The target is RNA polymerase subunit sigma-70 from Eubacteriales.

Target sequence: MEQEQLVRQLRQGDSNALRGLMALYTPYLCTVAANLAVPPLTAQDVEEIVSDAFIRLWRHRQDLDPERSLKGYLVRITRNLVVDTLRSRKADCLPLVDEILEQESPLETQLEQQEAVRRLKTHLEALSPVDRELLLRFYYYNQRTATIARELETSPGAVRVRLFRLRAQLKKDLEGEELQ

Starting minibinder sequence: SLSREERERILERLARREAELSPPQQEQAREAAEPVLAALDGPDEEFIAFIREFRDFIDLQAVLDRLFKEAFGEQ

A model of the two together, with the target as the first chain:
């Protein structure tokens, strides 16, 4: 009865009806939001979600059916906003991905080309002949690992593992990060 | 968690970065990525780790191509 009157008043644009609805359901919706969240939402998060639920109800007030449960409708909005909030926090992966994809390599920003060439030559001179040949085949001659493996009479897997190790060592020497 | 559509968009951004490599280097990058592509349906953490590793591989390829050409001359 009181709820049906509030729905009709909302459809007429009566903001006092909204305030009445908020007084009626805010404590209940806060309990719903707090109980749904794993991990737990802060009290501020819960308050913002419940506020947003009423804003959404107001925005769509013309679509409200006075004969259908307003409580159920508000619970559905609140649950969706909790889910969206939790997804937004897991979607903090997207800013991390953006950071990864937009970040410049330290090698590109820190090292002048003349110094980098000197370090590359020094690094190659210190390698065994086999390791030096492997780096040249891959990075200078741009050979595929299958070609390298066949010509060096080993497996492509062994080539990949050895390249991985050599690549890491070369990167460290070019960057100069390890002082021993 | 990342949706399938979000993962596909992220992979497209990475592919544009790969496309800046020379064709032989693109072949090398695809070859290096091939054994791990099946893991892309795993948890977000594994997907993000793949994105980080593969981006690092592409960037190092570009830098080393430049350095080897400067050190030993172009082919």
């Amino acid at each position: 009865m009181e709820q049906e009157q509030l729905v009709r008043q909302l459809r007429q644009g009566d903001s006092n009806a909204l305030r009445g609805l908020m007084a009626l359901y805010t404590p209940y919706l806060c309990t719903v939001a707090a109980n749904l969240a794993v991990p737990p939402l802060t009290a501020q998060d819960v308050e913002e979600i419940v506020s947003d639920a009423f804003i959404r109800l107001w925005r769509h007030r013309q679509d409200l059916d006075p004969e259908r449960s307003l409580k159920g409708y508000l619970v559905r909005i609140t649950r969706n906003l909790v889910v969206d909030t939790l997804r937004s926090r897991k979607a903090d992966c997207l800013p991390l991905v953006d950071e990864i994809l937009e970040q410049e390599s330290p090698l590109e920003t820190q090292l002048e080309q003349q110094e980098a060439v000197r370090r590359l030559k020094t690094h190659l001179e210190a390698l065994s002949p086999v390791d030096r040949e492997l780096l040249l085949r891959f990075y200078y001659y741009n050979q595929r690992t299958a070609t390298i493996a066949r010509e060096l009479e080993t497996s492509p897997g062994a080539v990949r593992v050895r390249l991985f190790r050599l690549r890491a060592q070369l990167k460290k020497d070019l960057e100069g990060e390890e002082l021993q | 968690s990342l949706s399938r559509e979000e993962r596909e968009r992220i992979l497209e951004r990475l592919a544009r970065r790969e496309a800046e490599l020379s064709p032989p280097q693109q072949e090398q990058a695809r070859e290096a990525a091939e054994p791990v592509l099946a893991a892309l349906d795993g948890p977000d953490e594994e997907f993000i780790a793949f994105i980080r590793e593969f981006r690092d591989f592409i960037d190092l390829q570009a830098v080393l191509d430049r350095l080897f050409k400067e050190a030993f001359g172009e082919q």

All structures and changes in binding described here are computed predictions, not measurements.

## Mutant 1

Do E31A and F57L undermine what the parent, here the starting design, already does well?

Prediction: Yes, severely, and no reliable pose emerges. In the parent, Glu31 on helix 2 hydrogen-bonds to target Thr145, and Phe57 on helix 4 rests against target Phe138 and Arg167. Alanine has no polar group and leucine no ring, so either loss could matter.

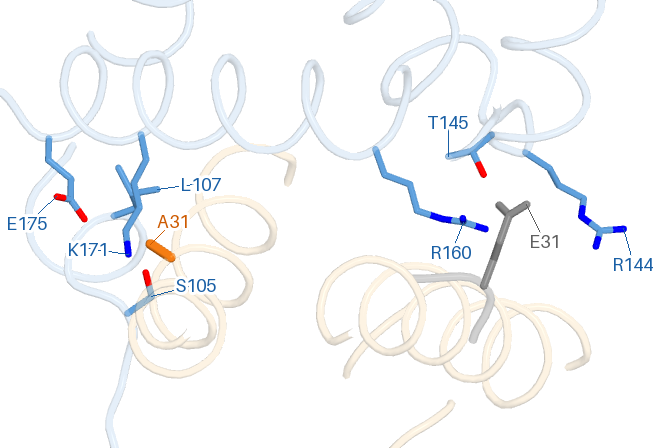
E31A is overlaid on the parent's pose near target Arg144 and Thr145, with the old side chain gray, the new one orange and target residues blue. Here and below, any dashes link polar atoms that lie close in one sampled model; the text counts only contacts that most of the models share.

## Mutant 2

Do L60S and F68Y weaken binding?

Prediction: Yes, greatly, leaving the pose uncertain. On the parent's helix 4, Leu60 lies against target Arg167, while Phe68 sits among target Leu120, Leu124, Leu136, Tyr139 and Tyr140. Serine gives up nonpolar surface, and tyrosine may push a hydroxyl into a greasy pocket.

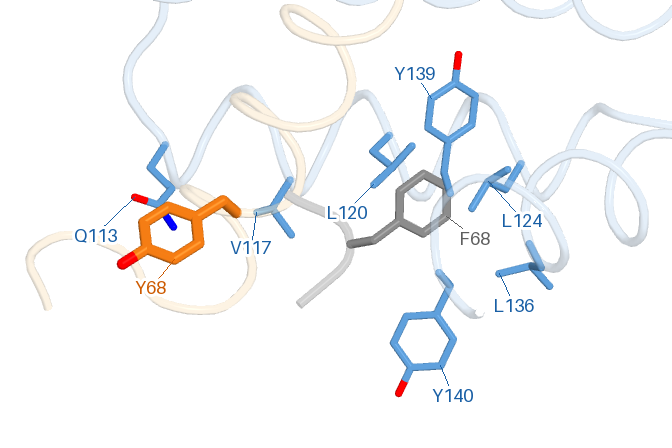
F68Y is overlaid on the parent's pose among target Leu120, Leu124, Leu136 and Tyr139.

## Mutant 3

If we make E70Y and F72Y, do we lose affinity?

Prediction: Yes, affinity falls sharply. Near the end of helix 4, the parent's Glu70 meets target Gln113 and Val117, and its Phe72 meets target Leu124 and Tyr140. Either tyrosine might crowd its site, but there is no dependable pose to check.

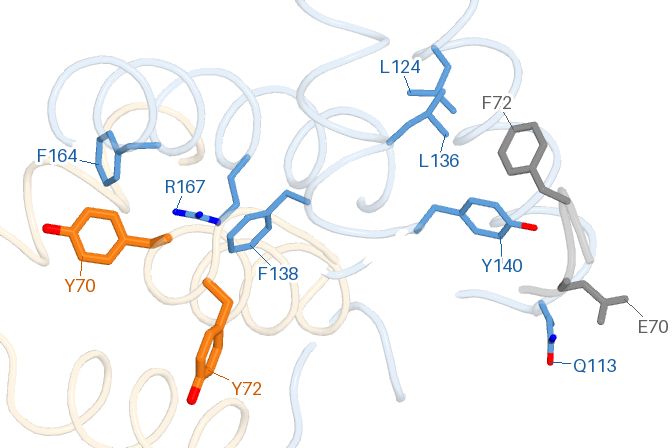
F72Y and E70Y appear on the parent's pose with target Gln113, Leu124 and Tyr140.

## Mutant 4

Do L2M, F72I and E74Q render the binder less effective at binding the target?

Prediction: Yes, far less effective, with no settled pose. The parent's Leu2, in the opening loop, touches target Cys93 and Leu94, while its Glu74 only grazes target Tyr140. Losing the ring of binder Phe72 is a plausible cause, though it is not tested alone.

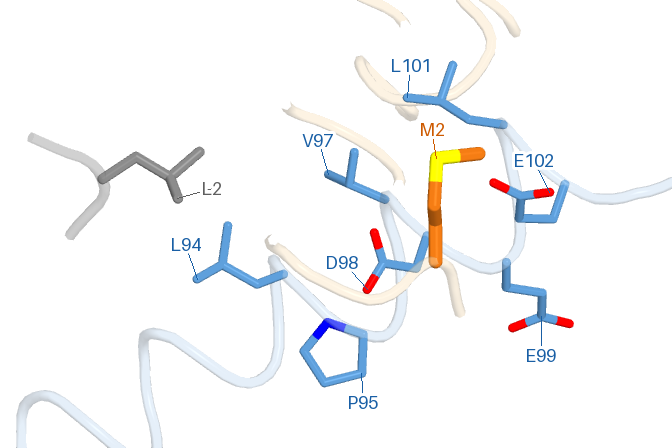
L2M appears on the parent's pose near target Leu94 and Val97.

## Mutant 5

E6A, R52F and R66N: keep or toss, binding-wise?

Prediction: Toss; binding worsens greatly. The parent's Glu6 on helix 1 brushes target Leu94, and its helix 4 residues Arg52 and Arg66 lean on target Ile100 and Gln113, respectively. These modest contacts do not explain the drop, and the mutant's placement is unclear.

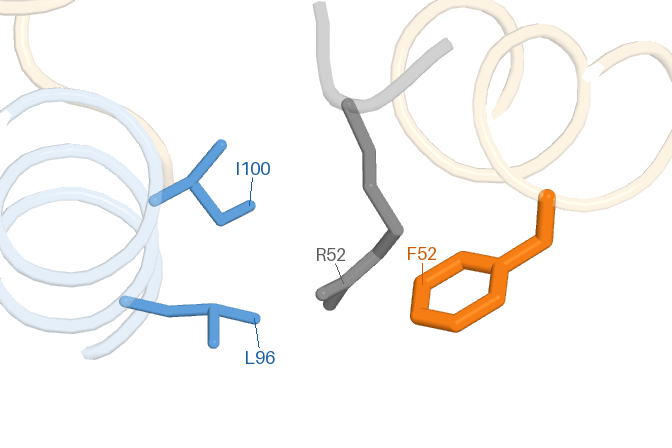
R52F is overlaid on the parent's pose beside target Leu96 and Ile100.

## Mutant 6

Do Q28W and L64R undermine what the parent already does well against the target?

Prediction: Yes, badly, and no trustworthy pose results. The parent's Gln28 on helix 2 hydrogen-bonds to the target backbone at Phe138, Asn142 and Gln143, and its Leu64 on helix 4 contacts target Tyr139 and Leu170. Tryptophan may be too bulky, or arginine may bury a charge among nonpolar groups.

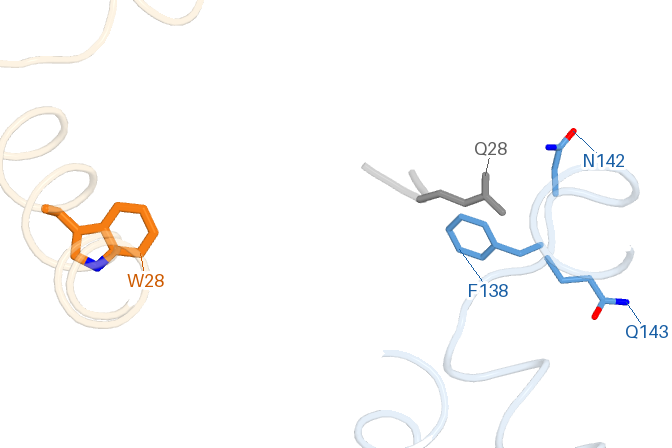
Q28W appears on the parent's pose with target Phe138, Asn142 and Gln143.

## Mutant 7

Do S1M, Q61S and V63R weaken binding?

Prediction: No, they strengthen it, and this mutant becomes the parent. Binder Ser1 only skims target Lys90, whereas Met1 lies against target Pro39 and Leu86 and forms a backbone hydrogen bond with the latter. On helix 4, Arg63 replaces valine's packing with a salt bridge to target Glu108, and binder Asp59 no longer sits near that like charge. Binder Ser61 gives up most of glutamine's contact with target Tyr139. Added packing and better charge pairing probably help, though their shares cannot be separated.

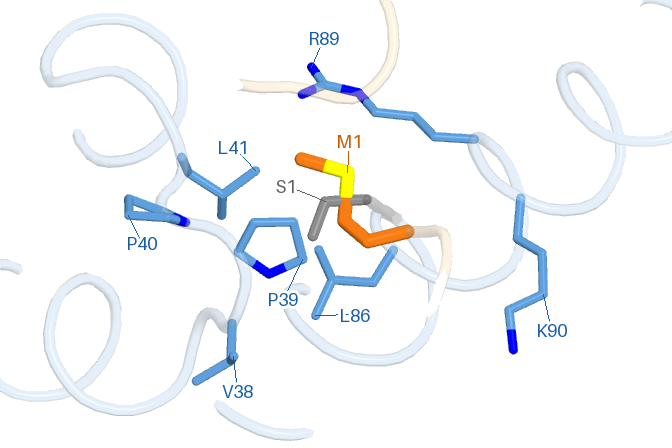
S1M is shown with target Pro39, Leu86 and Lys90.

## Mutant 8

If we make L2R, R17E and E31I, do we lose affinity?

Prediction: Yes, a great deal, and the pose is unresolved. L2R puts a charge where leucine meets target Cys93 and Leu94. The parent's Arg17 on helix 1 donates hydrogen bonds to the target backbone at Leu101 and Gln103, which a glutamate side chain cannot do. Nor can isoleucine reproduce the bonds from binder Glu31 to target Thr145. Any of these could contribute.

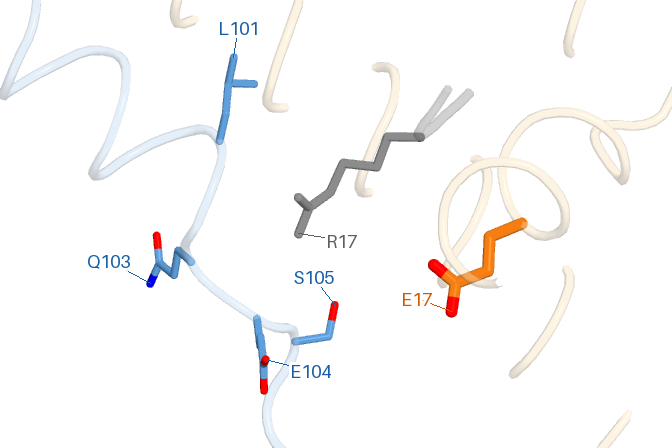
R17E is overlaid on the parent's pose near target Leu101 and Gln103.

## Mutant 9

Do R55Y and D65V render the binder less effective?

Prediction: No, more effective, and both are carried forward. On helix 4, Tyr55 stays against target Ile100, losing arginine's hydrogen bond there but bonding to the backbone of target Gln103. Binder Val65, like the aspartate before it, hardly reaches the target. On helix 2, Pro24 gains contact with target Phe138, Asn142 and Gln143 as binder Gln28 loses bonds to the target backbone. The contacts point to no single cause.

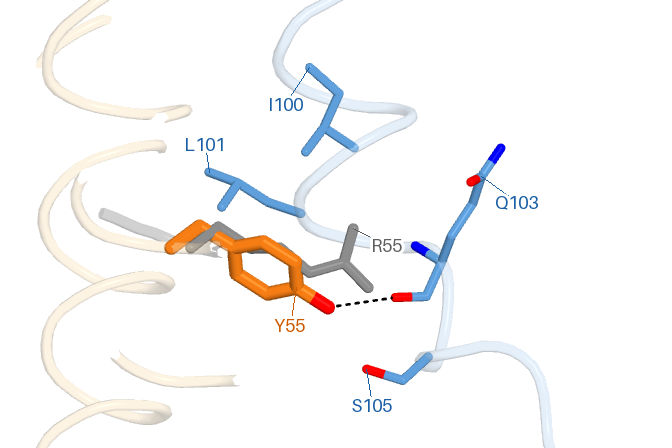
R55Y is shown with target Ile100 and Gln103, the old binder overlaid on the new pose.

## Mutant 10

E27K, Y55F and K69R: keep or toss, binding-wise?

Prediction: Toss; binding is much worse, and the pose shifts. Lacking the hydroxyl, binder Phe55 loses the bond to target Gln103 and scarcely meets target Ile100. Lys27 on helix 2 loses a faint contact with target Arg144, perhaps through repulsion, while binder position 69 grazes target Tyr140 either way. The missing hydroxyl and the reversed charge are both suspects.

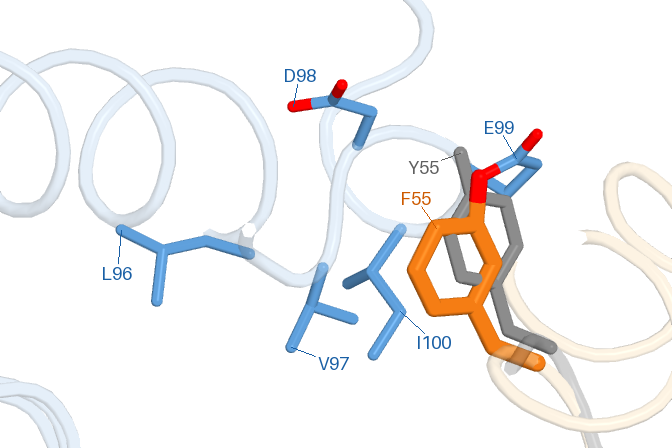
Y55F is shown near target Leu96 and Ile100, the old binder overlaid on the new pose.

## Mutant 11

Do I10V, R13L and E53N undermine what the parent already does well?

Prediction: Yes, severely. On helix 1, Leu13 touches target Leu101 but forfeits arginine's salt bridges to target Asp98 and Glu102. Binder Val10 still meets target Val97, and position 53 stays off the interface. The lost charge pairing seems the likeliest cause, although some packing elsewhere also disappears.

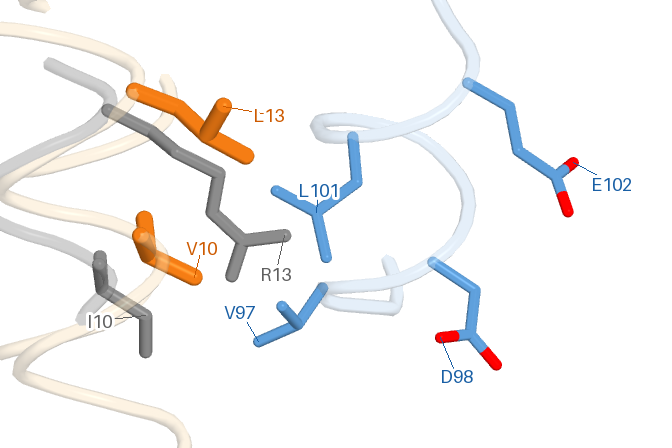
R13L and I10V are shown with target Val97, Asp98, Leu101 and Glu102.

## Mutant 12

Do V36Y and L60I weaken binding?

Prediction: Yes, greatly. Binder loop position 36 makes no lasting contact before or after. Binder Ile60 keeps target Lys171 but loses target Arg167, and as the pose shifts, the hydrogen bonds that the parent's Phe57 and Ser61 now make to that arginine vanish too. Isoleucine's branch near the backbone may fit this helix site poorly.

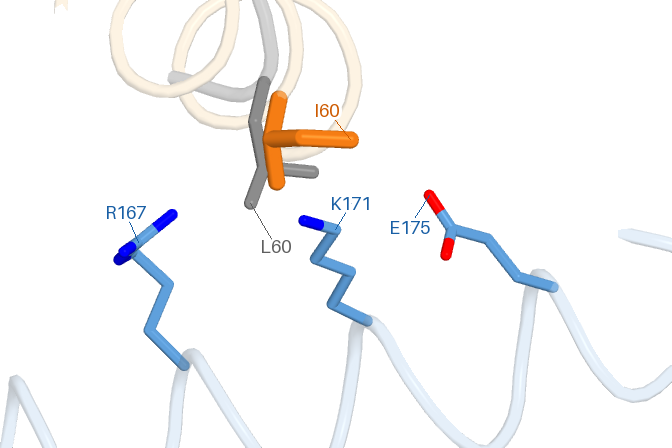
L60I is shown with target Arg167, Lys171 and Glu175.

## Mutant 13

If we make A39E, S61L and L64F, do we lose affinity?

Prediction: Yes, affinity falls steeply despite new contacts. Glu39 on helix 3 reaches target Arg79, and binder Phe64 spreads beyond target Tyr139 to Arg167, Leu170, Lys171 and Leu174. However, binder Leu61 loses serine's hydrogen bond to target Arg167, the pose moves, and binder Arg13 loses its salt bridges. The larger side chains may lever the binder out of place.

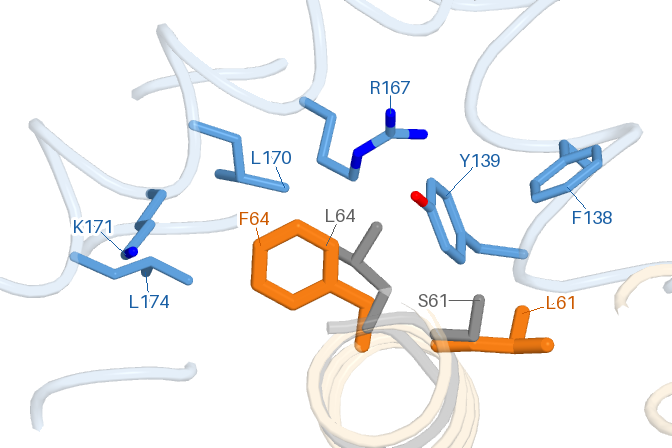
L64F and S61L are shown with target Tyr139, Arg167 and Leu170.

## Mutant 14

Do E45M, F57L and F68L render the binder less effective?

Prediction: Yes, far less effective. Binder Leu68 no longer reaches target Leu124, Leu135, Leu136 or Leu170, and binder Leu57 loses target Phe164 and a backbone hydrogen bond to target Arg167. Met45 on helix 4 adds only a glancing touch on target Leu96. Leucine probably underfills the spaces that the rings occupy.

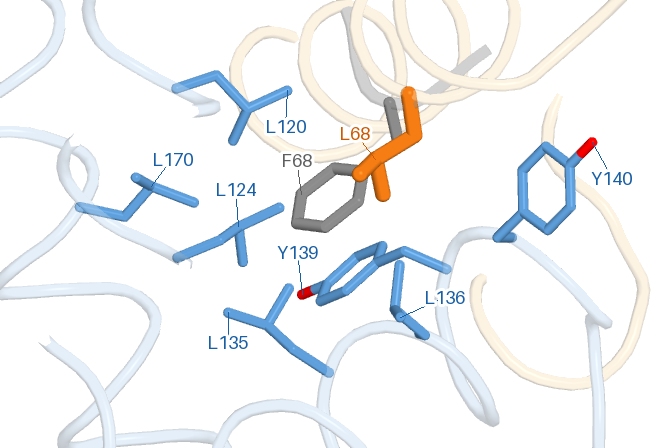
F68L is shown among target Leu120, Leu124, Leu135, Leu136 and Leu170.

## Mutant 15

Q28L, V36F and Y55R: keep or toss, binding-wise?

Prediction: Keep; binding improves. Binder Leu28 retains glutamine's contacts with target Phe138 and Phe164 and adds target Arg160. The restored binder Arg55 hydrogen-bonds to the target backbone at Ile100 instead of Gln103, while binder Phe36 makes no lasting contact. A nonpolar leucine plausibly suits its aromatic neighbors, but no mutation is isolated here.

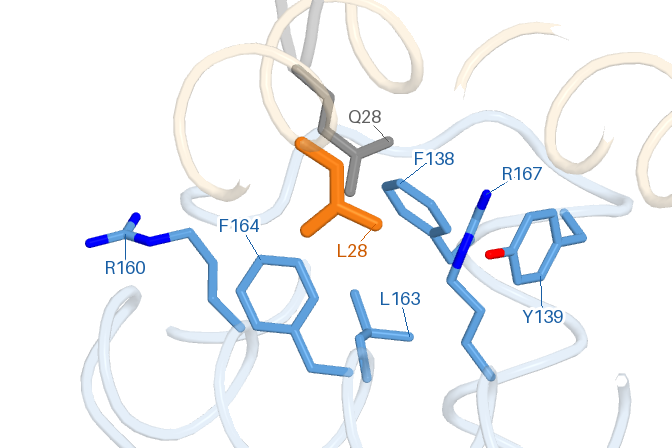
Q28L is shown with target Phe138, Arg160 and Phe164.

## What this target wants

Mutant 15 is the best design overall, predicted to bind far better than the start and with a confidently modelled interface. It carries S1M, Q28L, V36F, Q61S, V63R and D65V.

Final sequence: MLSREERERILERLARREAELSPPQQELAREAAEPFLAALDGPDEEFIAFIREFRDFIDLSARLVRLFKEAFGEQ

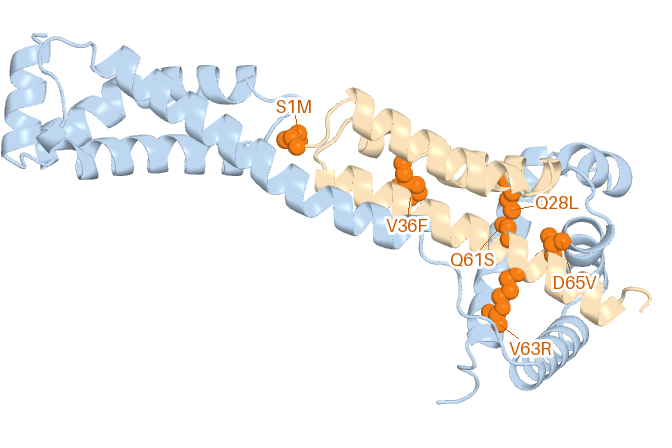
The final complex shows the target in pale blue and the binder in pale orange, with side chains that differ from the start as orange spheres.

Because mutations come in groups, each position's preference is an inference. The predictions favor a closely fitted nonpolar face on the binder's helix 4: Phe68 and Phe72 at the target's leucine- and tyrosine-lined pocket, Leu64 beside target Tyr139, and Phe57 and Leu60 along target Arg167. Binder Met1, Leu2 and Leu28 extend the nonpolar contact.

Among polar residues, they favor binder Arg13 opposite target Asp98 and Glu102, binder Arg63 opposite target Glu108, and a small binder Ser61 bonding to target Arg167. Binder positions 17 and 55 appear to need hydrogen-bond donors for the target backbone, and position 31 a glutamate, which ends up paired with target Arg160.

The predictions disfavor designs that shrink the binder's interface phenylalanines or add hydroxyls to those at 68 and 72, replace Leu60, put charge or bulk at position 64, or strip away those polar partners, even when new contacts appear in exchange.